Student: The target is an integrase from Actinomycetes, possibly a single domain of it: MRDNTTGGQPKGMSREDLLALPVAVDLETSNRALGLGRSKGYELAKRGAYPCKVLRLGNAYRVVTADLLDLLGLAA

The starting minibinder is: HSKKLSKEGRKKMEAYIMKKLEKFEKRAQELLEQGKYEEAMELAFDFADWLNANFAEFFRQNLGFARKFRKSFGKMAREIQDKAQ

Predicted starting complex, target first:
Amino acid sequence: MRDNTTGGQPKGMSREDLLALPVAVDLETSNRALGLGRSKGYELAKRGAYPCKVLRLGNAYRVVTADLLDLLGLAA
Amino acid sequence: HSKKLSKEGRKKMEAYIMKKLEKFEKRAQELLEQGKYEEAMELAFDFADWLNANFAEFFRQNLGFARKFRKSFGKMAREIQDKAQ
């Protein structure tokens, strides 16, 4: 019986997929990794309530992958 | 035609990529000191895109290095965002 550490595991992103992410990801990718709906994730980012640090450049958003992996328990 | 690098080749590639990170950090810090926060963030976005375009497979094959590198990049990127607020 294999129990992945899958509590809160994002749909469509395996551990291998998450560990292969670039150093920063767009908000869509981050929302998928965190299991956030698109509207909810964008709203949280806009109001500064996103679960991890969000980088902004104009209307573009990125999430630092190191923070994302830390939040998901994959930092090691 | 080598599909994976030797131990020495991997170390050299790590050093090369770390040198690029150091250059990014130095330039970002200079821009921050000048109050050019948007330019510093643009540099961070461009650097991240460049890394993904050129070294994604290397990072995939060298997860320990990738982890350390992502933490270092993240530290500077977060600092830029914090000052830009």
């Amino acid at each position: 019986m294999r129990d992945n550490t899958t509590g809160g595991q994002p749909k469509g992103m395996s551990r291998e997929d998450l560990l292969a992410l670039p150093v920063a990801v767009d908000l869509e990718t981050s929302n998928r990794a965190l299991g956030l709906g698109r509207s909810k994730g964008y709203e949280l980012a806009k109001r500064g309530a996103y679960p991890c640090k969000v980088l902004r450049l104009g209307n573009a958003y990125r999430v630092v992958t190191a923070d994302l992996l830390d939040l998901l328990g994959l930092a090691a | 035609h080598s599909k994976k690098l030797s131990k020495e080749g991997r170390k050299k590639m790590e050093a090369y990529i770390m040198k690029k990170l150091e250059k990014f950090e130095k330039r970002a810090q200079e821009l921050l000191e000048q109050g050019k926060y948007e330019e510093a963030m643009e540099l961070a976005f461009d650097f991240a895109d460049w890394l993904n375009a050129n070294f994604a497979e290397f990072f995939r094959q060298n997860l320990g290095f990738a982890r350390k590198f992502r933490k270092s990049f993240g530290k500077m990127a977060r600092e830029i965002q914090d000052k830009a607020q």

All the structures and binding effects we discuss are computed predictions, not measurements. What does Gln85His do to the binder?

Tutor: Predicted affinity is about the same, so the parent sequence, the best design so far, stays. At the binder's tail, Gln85 only grazes target Lys53, and histidine only grazes target Arg56.

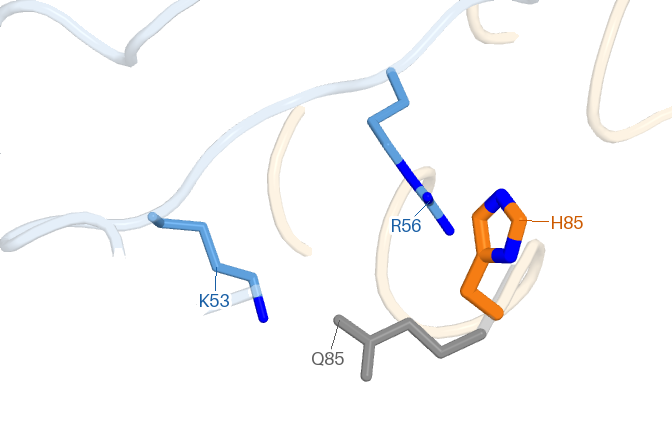
Gln85His near target Lys53 and Arg56, with the old side chain gray, the new one orange and target residues blue. Only one of the repeated predictions is pictured each time, with dashes for its possible hydrogen bonds; the description keeps to bonds found in a majority of the models.

Student: What about Glu42Lys, Arg70Thr, Arg78Ile and Asp82Glu together?

Tutor: Predicted binding is weaker, and the set is dropped. In binder helix 3, Thr70 loses arginine's hydrogen bond to the target's Leu19 backbone, and Ile78 gives up a salt bridge to target Asp67. Lys42 and Glu82 keep the old contacts. The lost polar links may outweigh a new salt bridge from binder Lys71 to target Asp70, but no single change can be blamed.

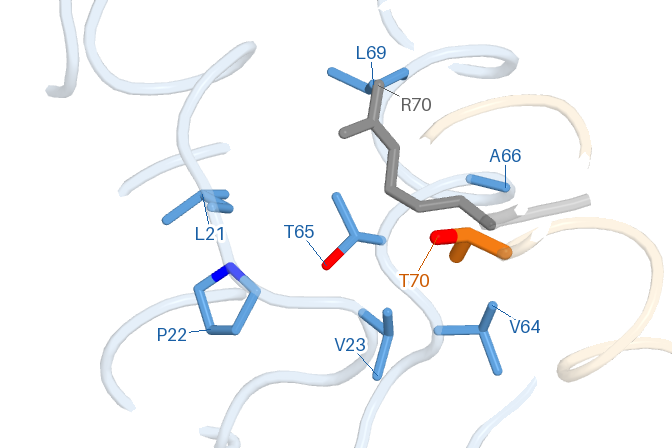
Arg70Thr near target Val23, Thr65 and Ala66.

Student: And Glu42Trp?

Tutor: The modelled interaction is essentially unchanged, so Glu42 stays. Both side chains rest against target Leu57 from helix 2, and the large ring finds no further partner.

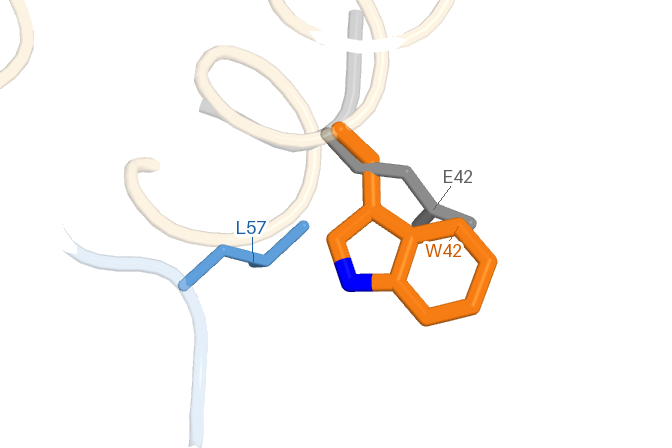
Glu42Trp beside target Leu57.

Student: How does Arg70Trp fare?

Tutor: This design is expected to be a much weaker binder and is set aside. Tryptophan keeps contact with target Val23 and Thr65 and adds Pro22, Ala66 and Leu69, but loses the hydrogen bond to the Leu19 backbone. Covering more surface is apparently not enough here.

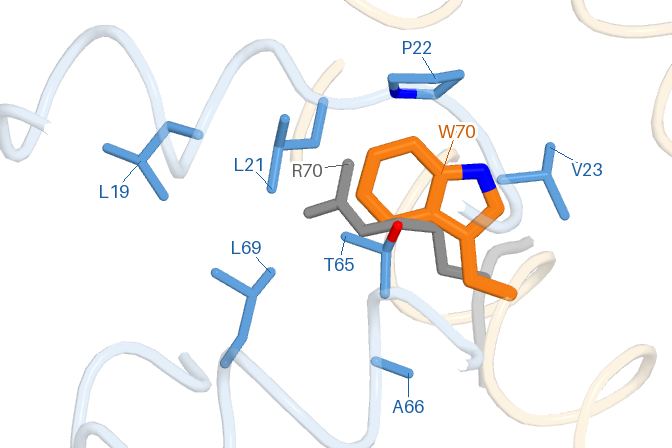
Arg70Trp among target Leu19, Pro22, Val23 and Thr65.

Student: What happens with Ala77Val?

Tutor: Predicted affinity is far lower, so alanine remains. Either residue meets target Leu55 from helix 3, and the contacts don't explain the drop. Perhaps branched valine crowds a tight spot or suits the helix less well.

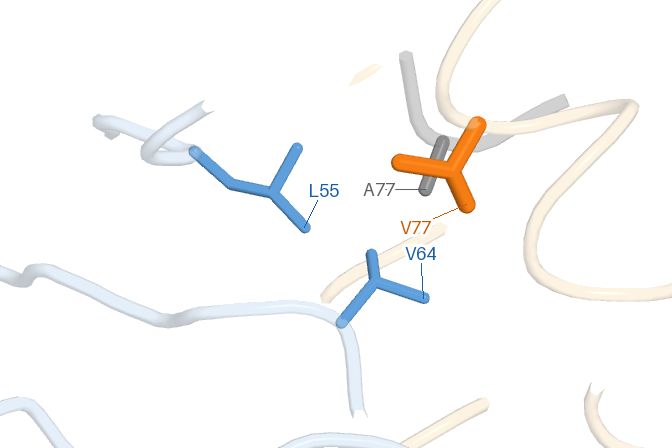
Ala77Val near target Leu55 and Val64.

Student: And Gly74Ala?

Tutor: Predicted binding is stronger, and this becomes the parent sequence. Glycine in helix 3 just brushes target Val64, while alanine brushes both Val64 and Ala66. With so little added contact, the benefit may come from alanine steadying the helix.

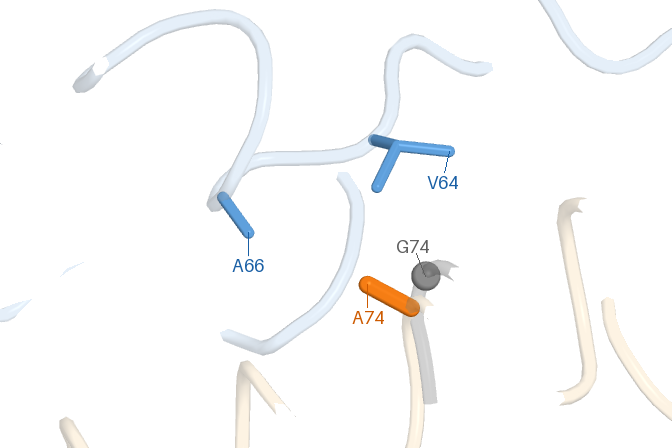
Gly74Ala near target Val64 and Ala66.

Student: What does Leu63Phe do?

Tutor: It leaves predicted affinity about level and is not kept. The ring in helix 3 retains leucine's contact with target Leu19 and also reaches target Ala76, to no evident benefit.

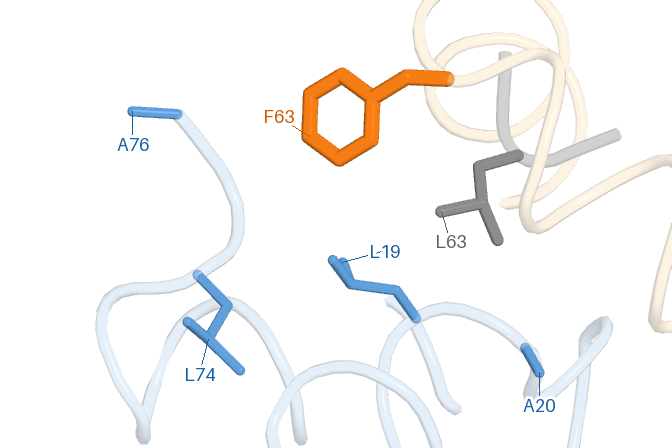
Leu63Phe near target Leu19 and Ala76.

Student: How about Phe73Met?

Tutor: The modelled interaction gets much weaker, so Phe73 stays. Its ring in helix 3 lies against target Val23, whereas the methionine design cannot be placed reliably on the target. A flexible chain may be a poor substitute for that flat, rigid surface.

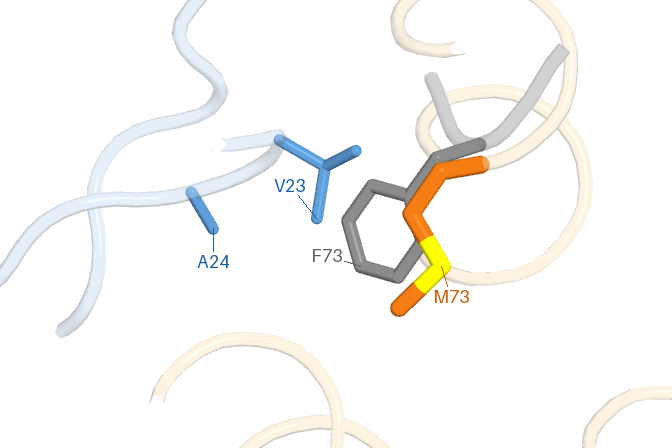
Phe73Met near target Val23 and Ala24.

Student: What of Met41Trp, Phe45Tyr, Leu51Asp and Arg67Tyr together?

Tutor: Predicted binding is far weaker, and none is kept. In the parent sequence, Met41 and Phe45 cover target Leu55 and Leu57, Leu51 meets target Val23, and Arg67 meets target Ala76. The new design has no dependable bound arrangement. Extra bulk or a charge beside hydrophobic residues could be responsible, but this design cannot separate those effects.

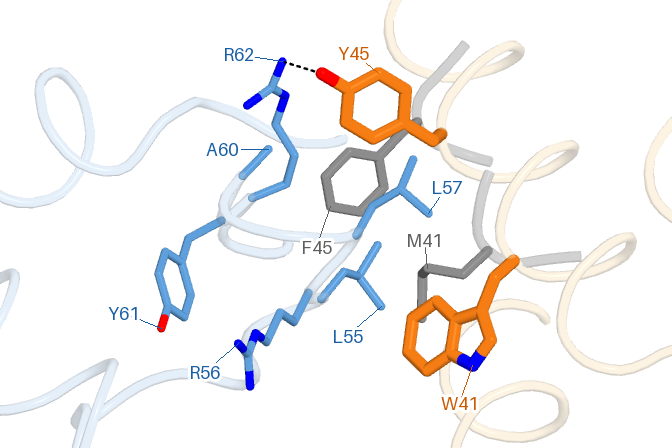
Phe45Tyr and Met41Trp near target Leu55, Leu57 and Arg62.

Student: And Arg78Ile alone?

Tutor: Predicted affinity hardly moves, and the parent sequence stands. Isoleucine still touches target Lys53 but cannot form arginine's salt bridge to target Asp67, which suggests that bridge is dispensable.

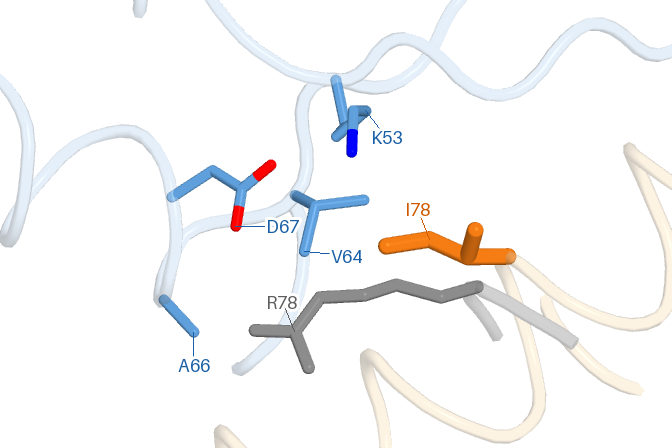
Arg78Ile near target Lys53 and Asp67.

Student: What about Asn52Ala, Phe55Tyr, Ala56Leu and Arg78Ile together?

Tutor: This is expected to be a stronger binder, and all four enter the parent sequence. In helix 2, Ala52 keeps contact with target Pro22, Leu56 newly reaches that proline, and position 55 still makes no lasting contact. Ile78 touches target Lys53 and Val64. Added hydrophobic packing is a plausible reason, though no change earns individual credit, and Arg78Ile alone makes little difference.

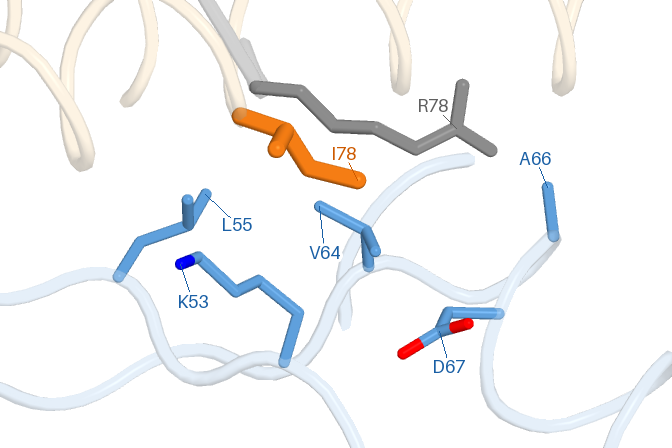
Arg78Ile near target Lys53, Val64 and Asp67.

Student: How does Arg70Gln do?

Tutor: Predicted affinity is much lower, so the change is discarded. Glutamine hydrogen-bonds to the target backbone at Leu21 instead of Leu19 and still touches Val23, but loses Thr65 and Leu69. A backbone bond with so little packing seems insufficient.

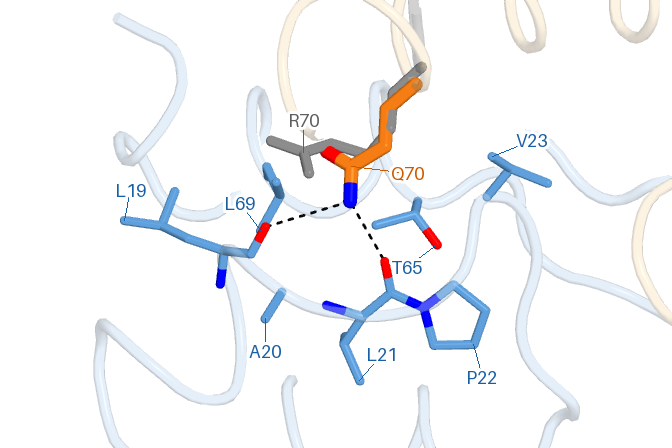
Arg70Gln among target Leu19, Leu21, Val23 and Thr65.

Student: And Arg70Tyr?

Tutor: The modelled interaction gets stronger, giving a new parent sequence. Tyrosine trades the bond to target Leu19 for hydrogen bonds to the backbone of Leu21 and Val23, while lying against Pro22, Val23 and Thr65. Elsewhere, binder Arg60 gains a bond to the target's Ala20 backbone and binder Phe73 reaches target Val64, though binder Phe45 and Leu51 lose some contact. Tyrosine may succeed by combining broad packing with backbone bonding, where tryptophan and glutamine each offer mainly one.

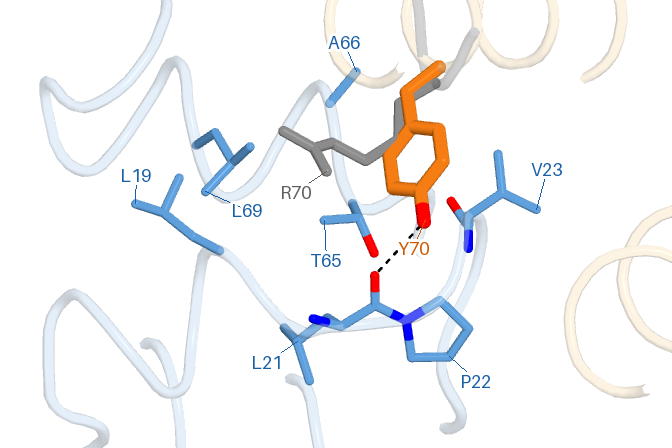
Arg70Tyr among target Leu21, Pro22, Val23 and Thr65.

Student: What does Leu56Pro do?

Tutor: Predicted binding is about the same, and leucine stays. The contact with target Pro22 disappears, as does the bond from binder Arg60 to target Ala20. Neither seems essential, which cautions against crediting Leu56 alone for the earlier gain.

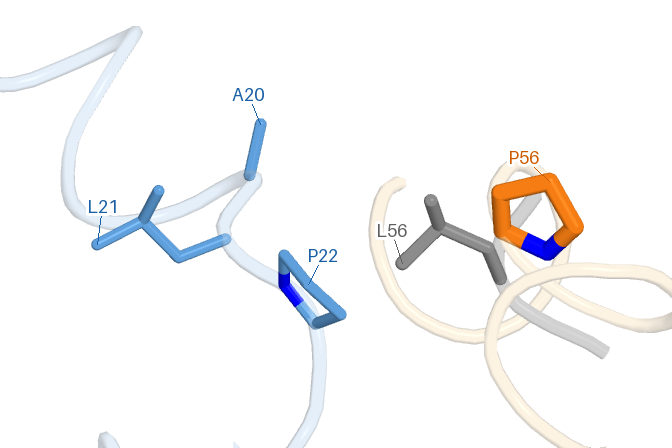
Leu56Pro near target Ala20, Leu21 and Pro22.

Student: And Gln29Glu?

Tutor: There is no real shift in predicted affinity, so Gln29 remains. This position lies in helix 1, where neither residue makes sustained contact with the target.

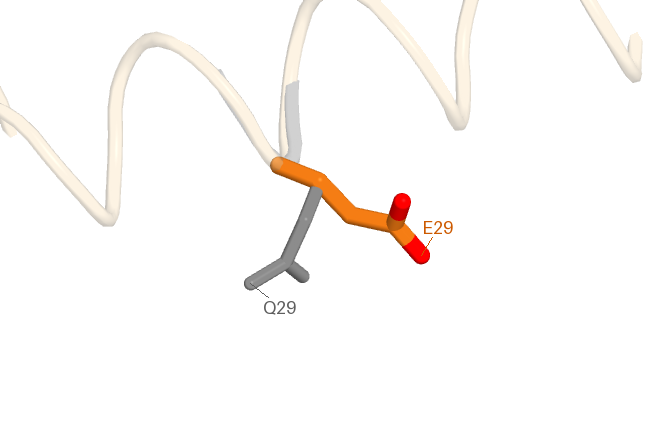
Gln29Glu, with no target residue close enough to draw.

Student: How about Ala48Lys, Asp49Pro, Phe73Tyr and Ala74Gly together?

Tutor: The design is expected to be a far weaker binder and is dropped. In the parent sequence, Ala48 sits close to target Val23, Ala24 and Arg62, Asp49 forms a salt bridge with that arginine, and binder Phe73 and Ala74 meet target Val64. How the new design would sit is uncertain. Proline cannot form the bridge, proline and glycine can destabilize helices, and lysine may crowd the interface, but their separate roles are unknown.

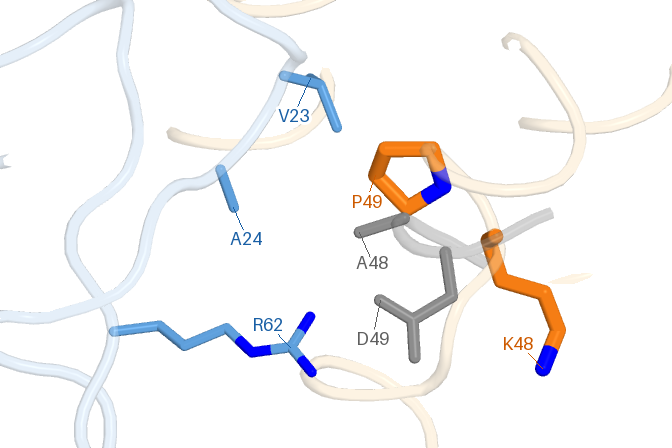
Ala48Lys and Asp49Pro, laid onto the parent sequence's pose, near target Val23, Ala24 and Arg62.

Student: What happens with Phe45Tyr alone?

Tutor: Predicted binding is much weaker, so phenylalanine stays. From helix 2, Phe45 contacts target Leu55, Leu57 and Arg62, whereas tyrosine retains only Leu55. Its hydroxyl may be hard to accommodate against this largely nonpolar patch.

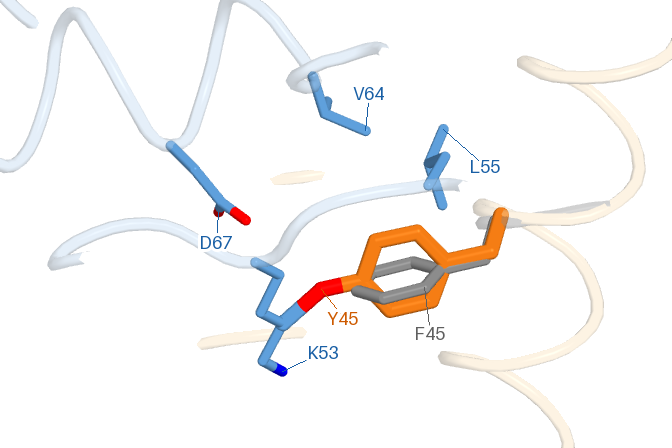
Phe45Tyr, with the old binder laid onto the new pose, near target Lys53, Leu55, Val64 and Asp67.

Student: And Phe45Trp?

Tutor: Predicted affinity is comparable, and the parent sequence is retained. Tryptophan loses target Leu55, keeps Leu57 and Arg62, and adds Arg56, Ala60 and Tyr61. Since a larger ring fits, tyrosine's problem is probably its hydroxyl rather than size alone.

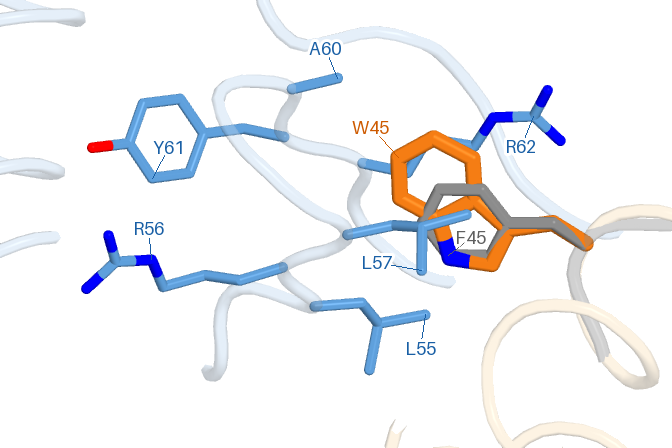
Phe45Trp near target Leu55, Leu57, Tyr61 and Arg62.

Student: What about Arg60Tyr?

Tutor: The modelled interaction holds steady, so Arg60 stays. Tyrosine in helix 2 loses the hydrogen bond to the target's Ala20 backbone but still touches that residue and adds Leu19, perhaps an even trade.

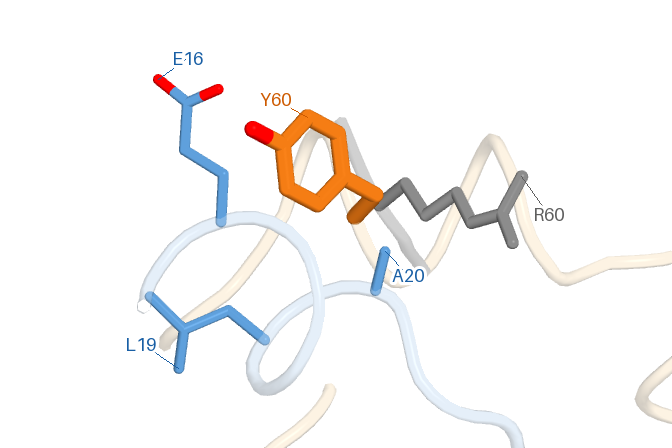
Arg60Tyr near target Glu16, Leu19 and Ala20.

Student: Which design is best overall?

Tutor: The one carrying Asn52Ala, Phe55Tyr, Ala56Leu, Arg70Tyr, Gly74Ala and Arg78Ile. Its interface is confidently modelled, and its predicted affinity is far higher than the starting design's.

Its sequence is: HSKKLSKEGRKKMEAYIMKKLEKFEKRAQELLEQGKYEEAMELAFDFADWLAANYLEFFRQNLGFARKFYKSFAKMAIEIQDKAQ

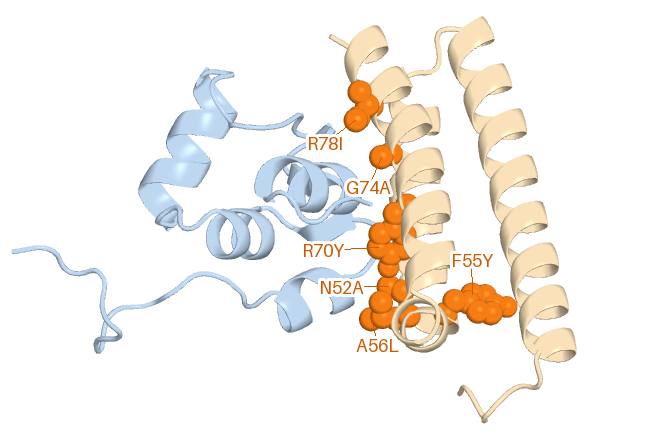
The final complex, with the target pale blue, the binder pale orange and side chains that differ from the start as orange spheres.

Student: So what does this target want from a binder?

Tutor: The predictions favor hydrophobic cover over two patches. At the target loop from Leu21 to Val23, they favor binder Tyr70, which both packs and bonds to the backbone, and Phe73, which spans target Val23 and Val64. On the target strands bearing Leu55, Leu57 and Arg62, they favor phenylalanine or tryptophan at binder position 45. Small, helix-friendly alanine is preferred over glycine at binder position 74 and over valine at 77.

The best model also rests binder Met41 on target Leu55 and Leu57, pairs binder Asp49 and Asp82 with target Arg62 and Lys53, and bonds binder Gln81 to the target's Arg56 backbone, though no design isolates these contributions. Binder positions 29, 42, 56, 60, 63, 78 and 85 tolerate the single changes tried. The predictions argue against tryptophan or glutamine at 70, methionine at 73, tyrosine at 45 and valine at 77, and, less certainly, against new charges or helix breakers at binder positions 48, 49 and 51.